Shaping a nanobody against a citrate lyase acyl carrier protein

The starting design is a 113-residue nanobody that lies against the β-strands of a citrate lyase acyl carrier protein from the Asgard archaea. All structures, and all effects on binding, are computed predictions rather than measurements.

Target, possibly one domain of the protein: MKIKKSAQAGSLESCDILISVEPNKQGSGVEINLDSPAYKQFGQQILEEIKEIVEKMNIQDVKIDAIDKGSLSYTIKARTETALLRASESEEDNE

Starting nanobody: QVQLQESGGGLVQPGGSLRLSCAASGTIASINLIGWYRQAPGKERELVASIFKFGNTYYAESVEGRFTISRDNVKNTLYLQMNSLKPEDTAMYYCRDIVSGSWGQGTQVTVSS

The predicted pose of the binder on its target:
């Protein structure tokens, strides 16, 4: 699955996470910028949950901005998957 | 605790252009999501445009194609280039560090013939 455009999912509401994804140059890999009020305690876990979805969807090159407002693991995974699906869709591209 | 100060508002005719500036007291490049809101008379504040740390942008549908958000990390300034202005763009425009919730004081944009 390839990232074709920028997309986002989620919100800045309490207990949610806003995930923004955009293409990265081929070979640049996965870059994640995480902002979380729980960064010190749970930042590594949040990053791994985002990476898990990226790996599950077989995405090689993506930039992700994640702004967490105290979200649960299933919310993190759901928003990440939704943003990546949206970014992989293109009504204008047939390839 | 970033302090934000807007400038560049004014009176302009329909079809004209303005460029708003937002000066930051801290490092603007470290702000994970920053943007412009506007509040028209009798309406709630609405997000107009925003930019993430990696540079991904968002535009409200009503301004897409006409407005451009950008930032200059050297000058430590956020910009909103507003082209093809319409009377409905008349509002107080606010710069906001969206993650921290900090607001600027606002700059008035008035589009009238």
């Amino acid at each position: 699955m390839k990232i074709k455009k920028s997309a986002q999912a989620g919100s800045l509401e309490s207990c949610d996470i806003l995930i923004s994804v955009e293409p990265n140059k081929q070979g640049s890999g996965v870059e994640i910028n995480l902002d979380s009020p729980a960064y010190k305690q749970f930042g590594q876990q949040i990053l791994e949950e985002i990476k898990e979805i990226v790996e599950k969807m077989n995405i090689q090159d993506v930039k992700i901005d994640a702004i967490d407002k105290g979200s649960l693991s299933y919310t993190i995974k759901a928003r990440t998957e939704t943003a990546l699906l949206r970014a992989s869709e293109s009504e204008e591209d047939n390839e | 605790q970033v302090q934000l100060q807007e400038s560049g508002g004014g009176l302009v005719q329909p079809g004209g252009s303005l460029r708003l500036s937002c000066a930051a007291s801290g490092t603007i490049a470290s702000i994970n999501l920053i943007g412009w809101y506007r509040q028209a008379p009798g309406k709630e504040r609405e997000l107009v445009a925003s930019i993430f740390k990696f540079g991904n942008t968002y535009y409200a549908e009503s301004v897409e194609g006409r407005f451009t958000i950008s930032r200059d990390n050297v000058k430590n300034t956020l910009y909103l280039q507003m082209n093809s202005l319409k009377p409905e763009d008349t509002a107080m425009y606010y710069c906001r560090d969206i993650v921290s919730g900090s607001w600027g004081q606002g700059t008035q944009v008035t589009v009238s013939s």

Residues are numbered sequentially along each chain, not by an antibody scheme. In CDR1, the binder's N32 hydrogen-bonds to target N33 and D35, while its L33 rests on target I67, as does V99 of CDR3. In CDR2, F52 covers target L18, S20, D65 and I67, K53 leans on target N33, and F54 lies across target E31 to N33 and K63 to D65. The binder's N56 hydrogen-bonds to target S6 and S20, with a backbone hydrogen bond to E22.

Each candidate makes one substitution in the binder and is compared with the baseline, the best design so far.

1. F52N is computed to be strongly unfavorable. The phenylalanine covers target L18, S20, D65 and I67, whereas the asparagine variant cannot be placed reliably on the target. A small polar amide is probably a poor cover for the nonpolar side chains of L18 and I67.

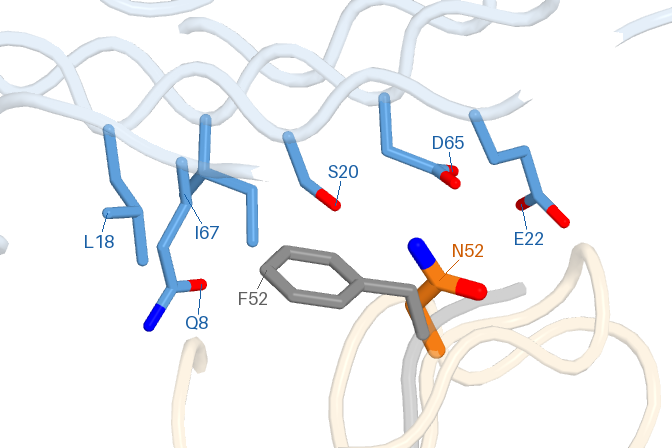
F52N laid onto the earlier pose near target L18, S20, D65 and I67, with the old side chain gray, the new one orange and target residues blue. In every panel, a dashed line is a polar contact in that particular model; some don't hold up in repeat predictions, and the text doesn't count them.

2. With N32L, predicted affinity rises. The asparagine's hydrogen bonds to target N33 and D35 give way to leucine packing against N33, L34, D35 and I67. Surface hydrogen bonds compete with water and often gain little, so burying nonpolar surface beside I67 may be the better trade. This candidate becomes the baseline. In it, the binder's F52 touches target Q8 and no longer I67.

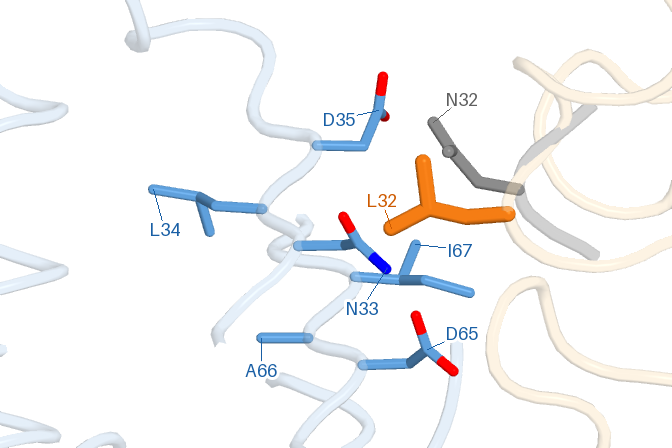
N32L with target N33, L34, D35 and I67.

3. F52L sharply reduces predicted binding. The ring spans target Q8, L18, S20 and D65, but leucine keeps only D65. Being hydrophobic is apparently not enough here, and the breadth of the ring seems to matter.

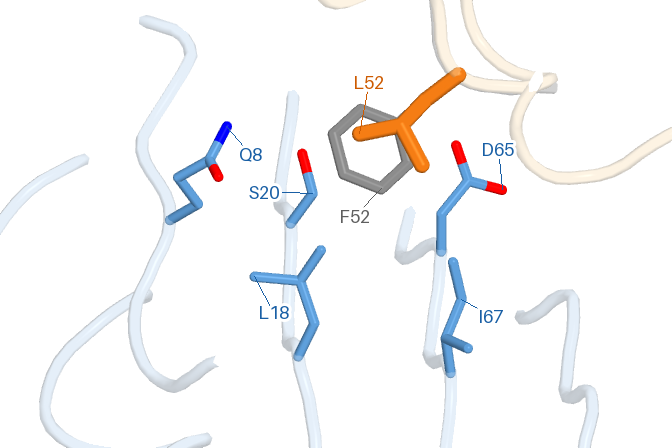
F52L with target Q8, L18, S20 and D65.

4. F52Y is predicted to be very harmful. Tyrosine keeps the ring that meets target Q8, L18, S20 and D65, yet its binding position is uncertain. The added hydroxyl may lack room or a polar partner, though the contacts do not settle this.

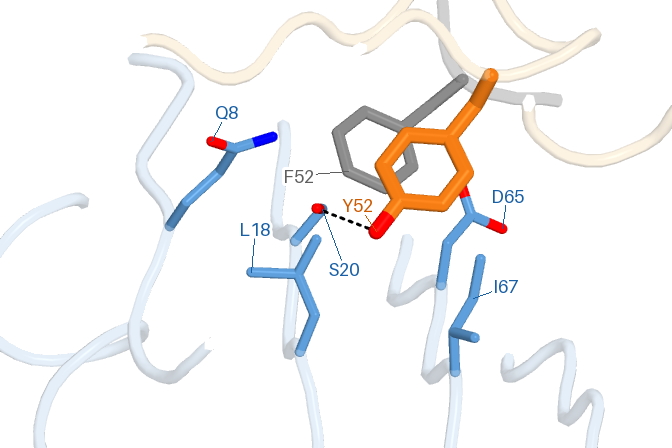
F52Y beside target Q8, L18, S20 and D65.

5. With F52S, computed binding goes down steeply, and no dependable complex emerges. Serine is presumably too short and polar to replace the ring over target L18 and its neighbors.

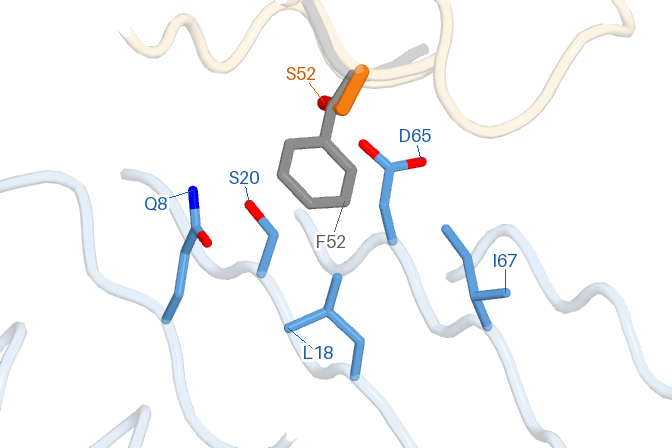
F52S overlaid on the earlier pose, with target Q8, L18, S20 and D65.

6. L32V is computed to be unfavorable. Valine keeps target D35 and I67 and picks up D65, but loses N33 and L34. One carbon shorter than leucine, it seems unable to bridge the neighboring target strands as fully. L32 stays.

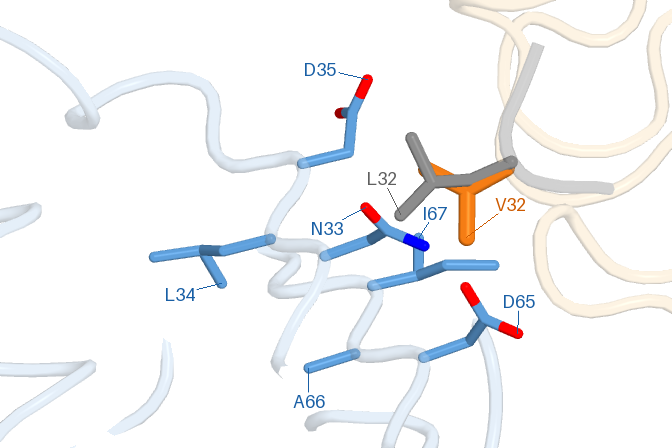
L32V with target N33, L34, D35, D65 and I67.

7. G55W makes predicted affinity fall sharply. Glycine and tryptophan both only graze target E22, so the contacts do not explain the loss. Glycine allows backbone angles that other residues resist, and CDR2 may need such a turn to position its neighboring side chains.

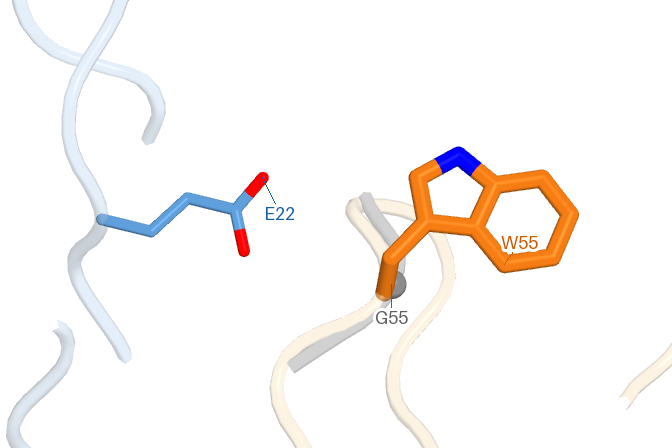
G55W beside target E22.

8. L32I leaves predicted binding essentially unchanged. Isoleucine retains leucine's contacts with target N33, L34, D35 and I67, and adds D65. The two side chains are the same size, which suggests that volume matters more here than where the chain branches. The baseline keeps leucine.

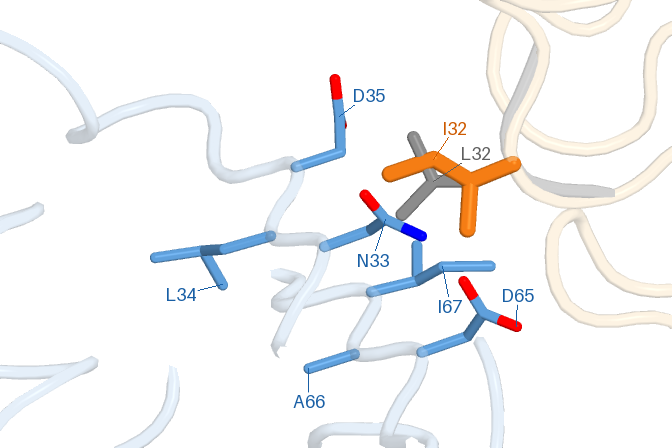
L32I with target N33, L34, D35, D65 and I67.

9. K53F is computed to be highly unfavorable. In the baseline, the lysine lies against target N33 and makes a backbone hydrogen bond to D65. With phenylalanine, the nanobody has no well-defined placement. A rigid, uncharged ring may suit this polar, acidic patch less well than a flexible, positive chain.

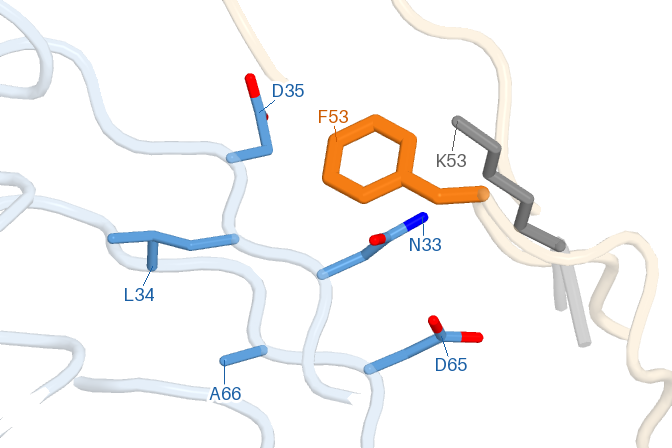
K53F near target N33, D35 and D65.

10. With F54M, predicted binding is greatly reduced. The ring lies across target E22, E31, N33, K63, I64 and D65, with a backbone hydrogen bond to D65, while the methionine variant gives no trustworthy arrangement. Even polar target residues offer carbon surface, which a flat ring probably covers better than a narrow, flexible chain.

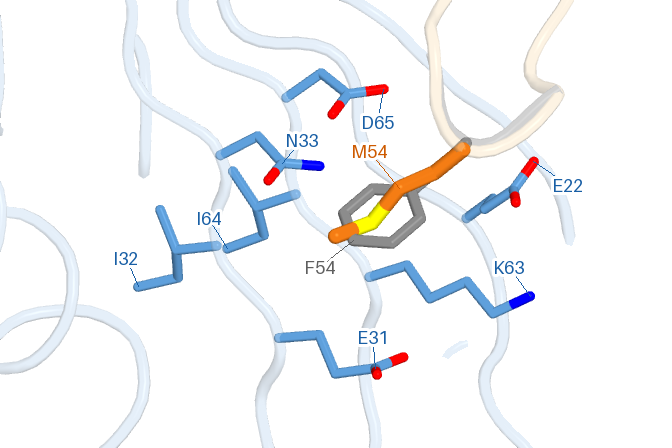
F54M with target E22, E31, N33, K63, I64 and D65.

11. F54S also sends computed binding far down, and the model cannot dock it with any certainty. Serine could in principle keep the backbone hydrogen bond to target D65, so the likely cause is the loss of the ring's broad packing.

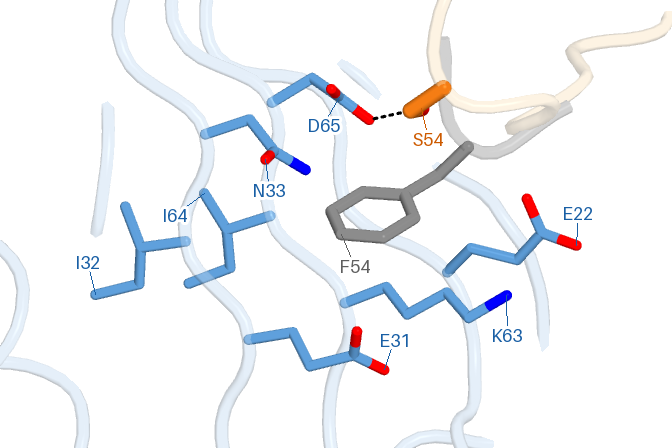
F54S beside target E22, E31, N33, K63, I64 and D65.

12. L32F is predicted to be severely harmful. Leucine fits against target N33, L34, D35 and I67, but the phenylalanine variant finds no reliable fit. The site appears to have a size limit that an aromatic ring exceeds.

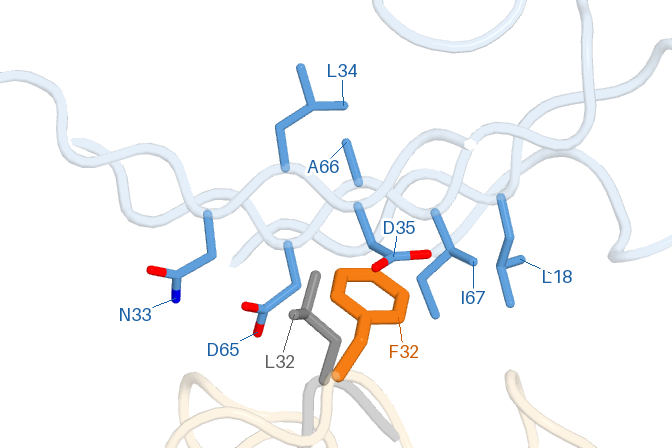
L32F laid onto the earlier pose, with target N33, L34, D35 and I67.

13. With F52A, predicted affinity drops a long way, and the binding position becomes uncertain. A methyl group would leave most of the surface over target Q8, L18, S20 and D65 uncovered. Like the other substitutions here, this points to a specific need for phenylalanine.

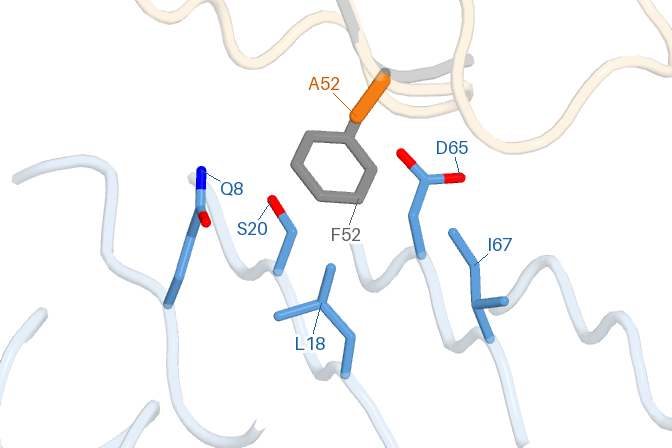
F52A superposed on the earlier pose, with target Q8, L18, S20 and D65.

14. L32Y is computed to be strongly unfavorable. Leucine's packing between target N33 and I67 is replaced by no convincing arrangement. Since phenylalanine behaves alike, the bulk of the ring is a likelier cause than the hydroxyl.

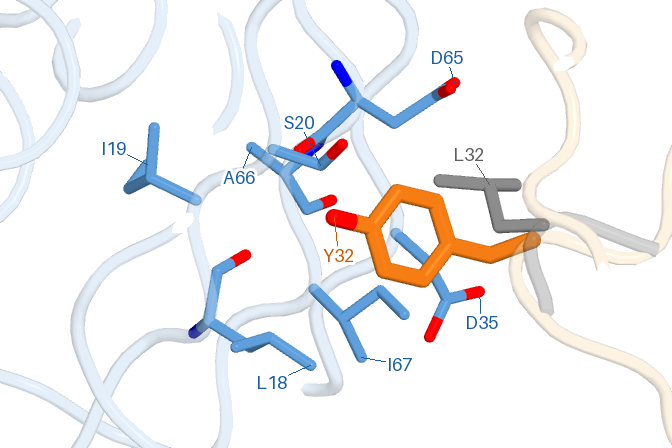
L32Y laid onto the earlier pose, near target L18, S20, D35, D65 and I67.

15. K53E greatly lowers predicted binding. The lysine sits by target N33 and D65, and with glutamate the complex is poorly defined. Repulsion from the acidic D65 is plausible. Neutral phenylalanine is very unfavorable too, however, so losing the lysine itself may be the common cause.

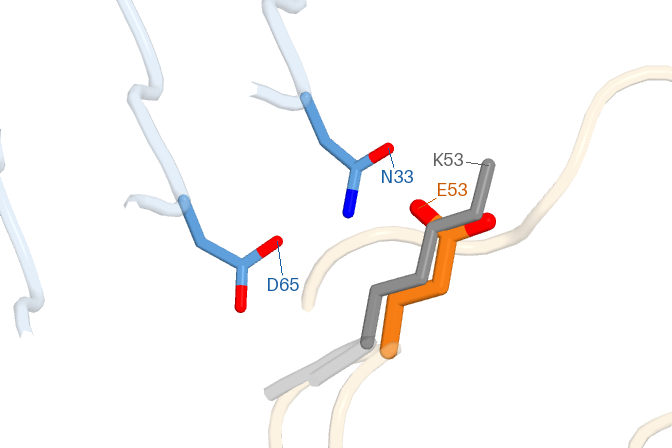
K53E overlaid on the earlier pose, with target N33 and D65.

16. N56A is predicted to be helpful. Alanine gives up the asparagine's hydrogen bond to target S20 but keeps the backbone hydrogen bond to E22. No new contact accounts for the gain. Perhaps the amide costs more to strip of water than its bond repays, or a smaller residue lets CDR2 settle better. The baseline now carries N32L and N56A.

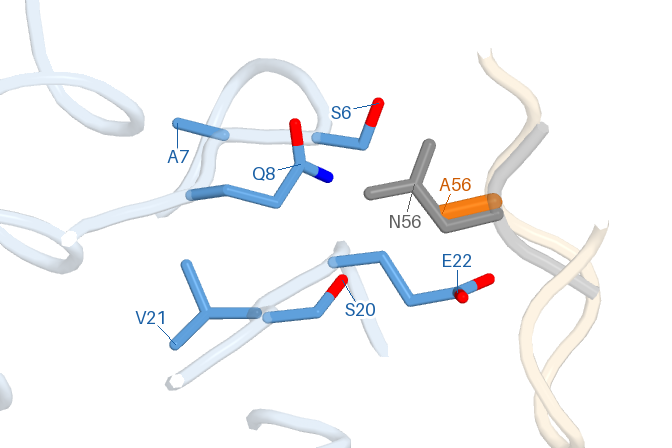
N56A with target S6, S20 and E22.

17. With Y58V, computed binding goes up. The tyrosine has no consistent contact with the target, and valine only brushes Q8. So light a touch hardly explains the result, and removing a bulky ring at the edge of the interface may help indirectly. Y58V joins the baseline.

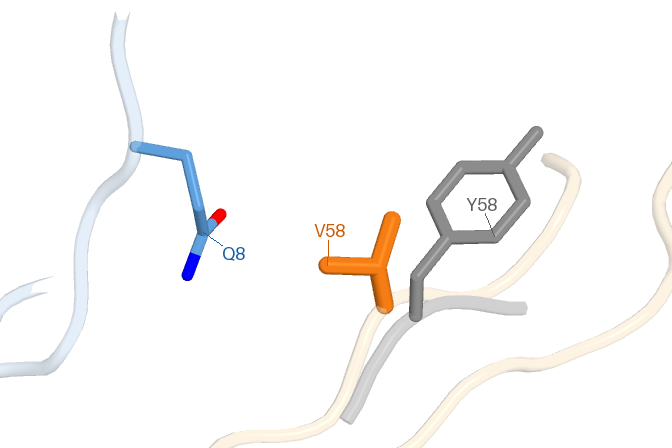
Y58V beside target Q8.

18. F54L makes predicted affinity fall steeply. Leucine keeps target N33, K63 and D65, along with the backbone hydrogen bond, but loses E22, E31, I32 and I64. As with methionine and serine, the missing ingredient appears to be the wide aromatic face.

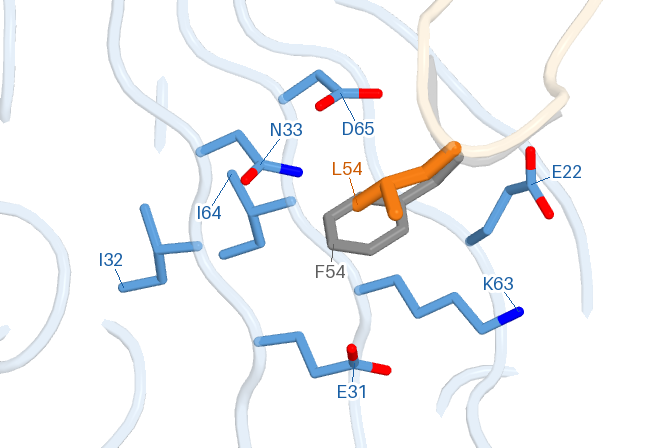
F54L with target E22, E31, I32, N33, K63, I64 and D65.

19. V58F is predicted to be harmful. Valine's faint touch on target Q8 disappears, and phenylalanine makes no lasting contact in its place. Both aromatic residues fare worse than valine, which suggests that the ring, more than tyrosine's hydroxyl, is the burden. V58 stays.

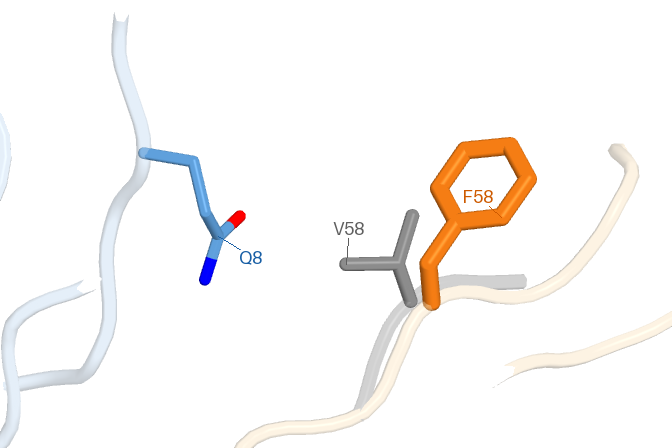
V58F beside target Q8.

The best design combines N32L, N56A and Y58V. Its predicted binding is far better than that of the starting design, and its interface is modelled with confidence.

Final nanobody: QVQLQESGGGLVQPGGSLRLSCAASGTIASILLIGWYRQAPGKERELVASIFKFGATVYAESVEGRFTISRDNVKNTLYLQMNSLKPEDTAMYYCRDIVSGSWGQGTQVTVSS

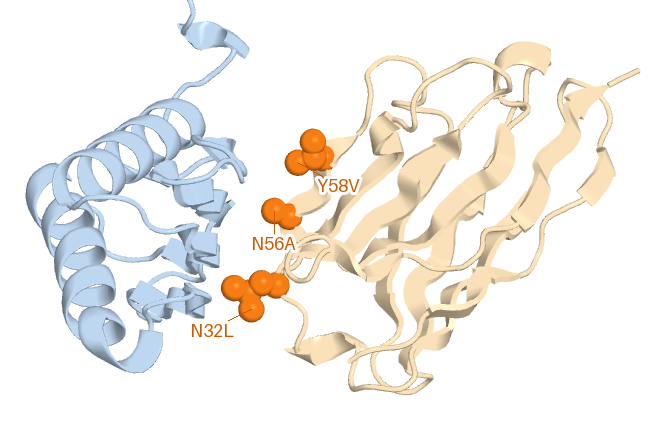
The whole final complex, with the target pale blue, the binder pale orange and the side chains that differ from the start as orange spheres.

For this target, the predictions favor a binder that covers the exposed strands with closely fitted side chains. CDR2 carries much of the interface. It favors phenylalanine at 52, over target Q8, L18, S20 and D65, and phenylalanine at 54, across target E22, E31 to N33 and K63 to D65. Lysine is preferred at 53 and glycine at 55, although few alternatives are sampled at either. Backbone hydrogen bonds tie binder positions 53 and 54 to target D65, and position 56 to E22.

In CDR1, position 32 favors a medium-sized aliphatic residue, leucine or isoleucine, reaching from target N33 to I67. The binder's L33 and V99 also meet I67, and V99 adds contact with target D35 and a backbone hydrogen bond to K69, but neither position is varied. Toward the edge, compact nonpolar residues do best: alanine at 56 and valine at 58.

The predictions argue against replacing either phenylalanine, even with a close relative, and against rings at 32, 53, 55 or 58. They also disfavor an acid at 53 and a side chain as short as valine at 32. A side-chain hydrogen bond is not worth keeping for its own sake, since predicted binding improves when the asparagines at 32 and 56 give way to nonpolar residues.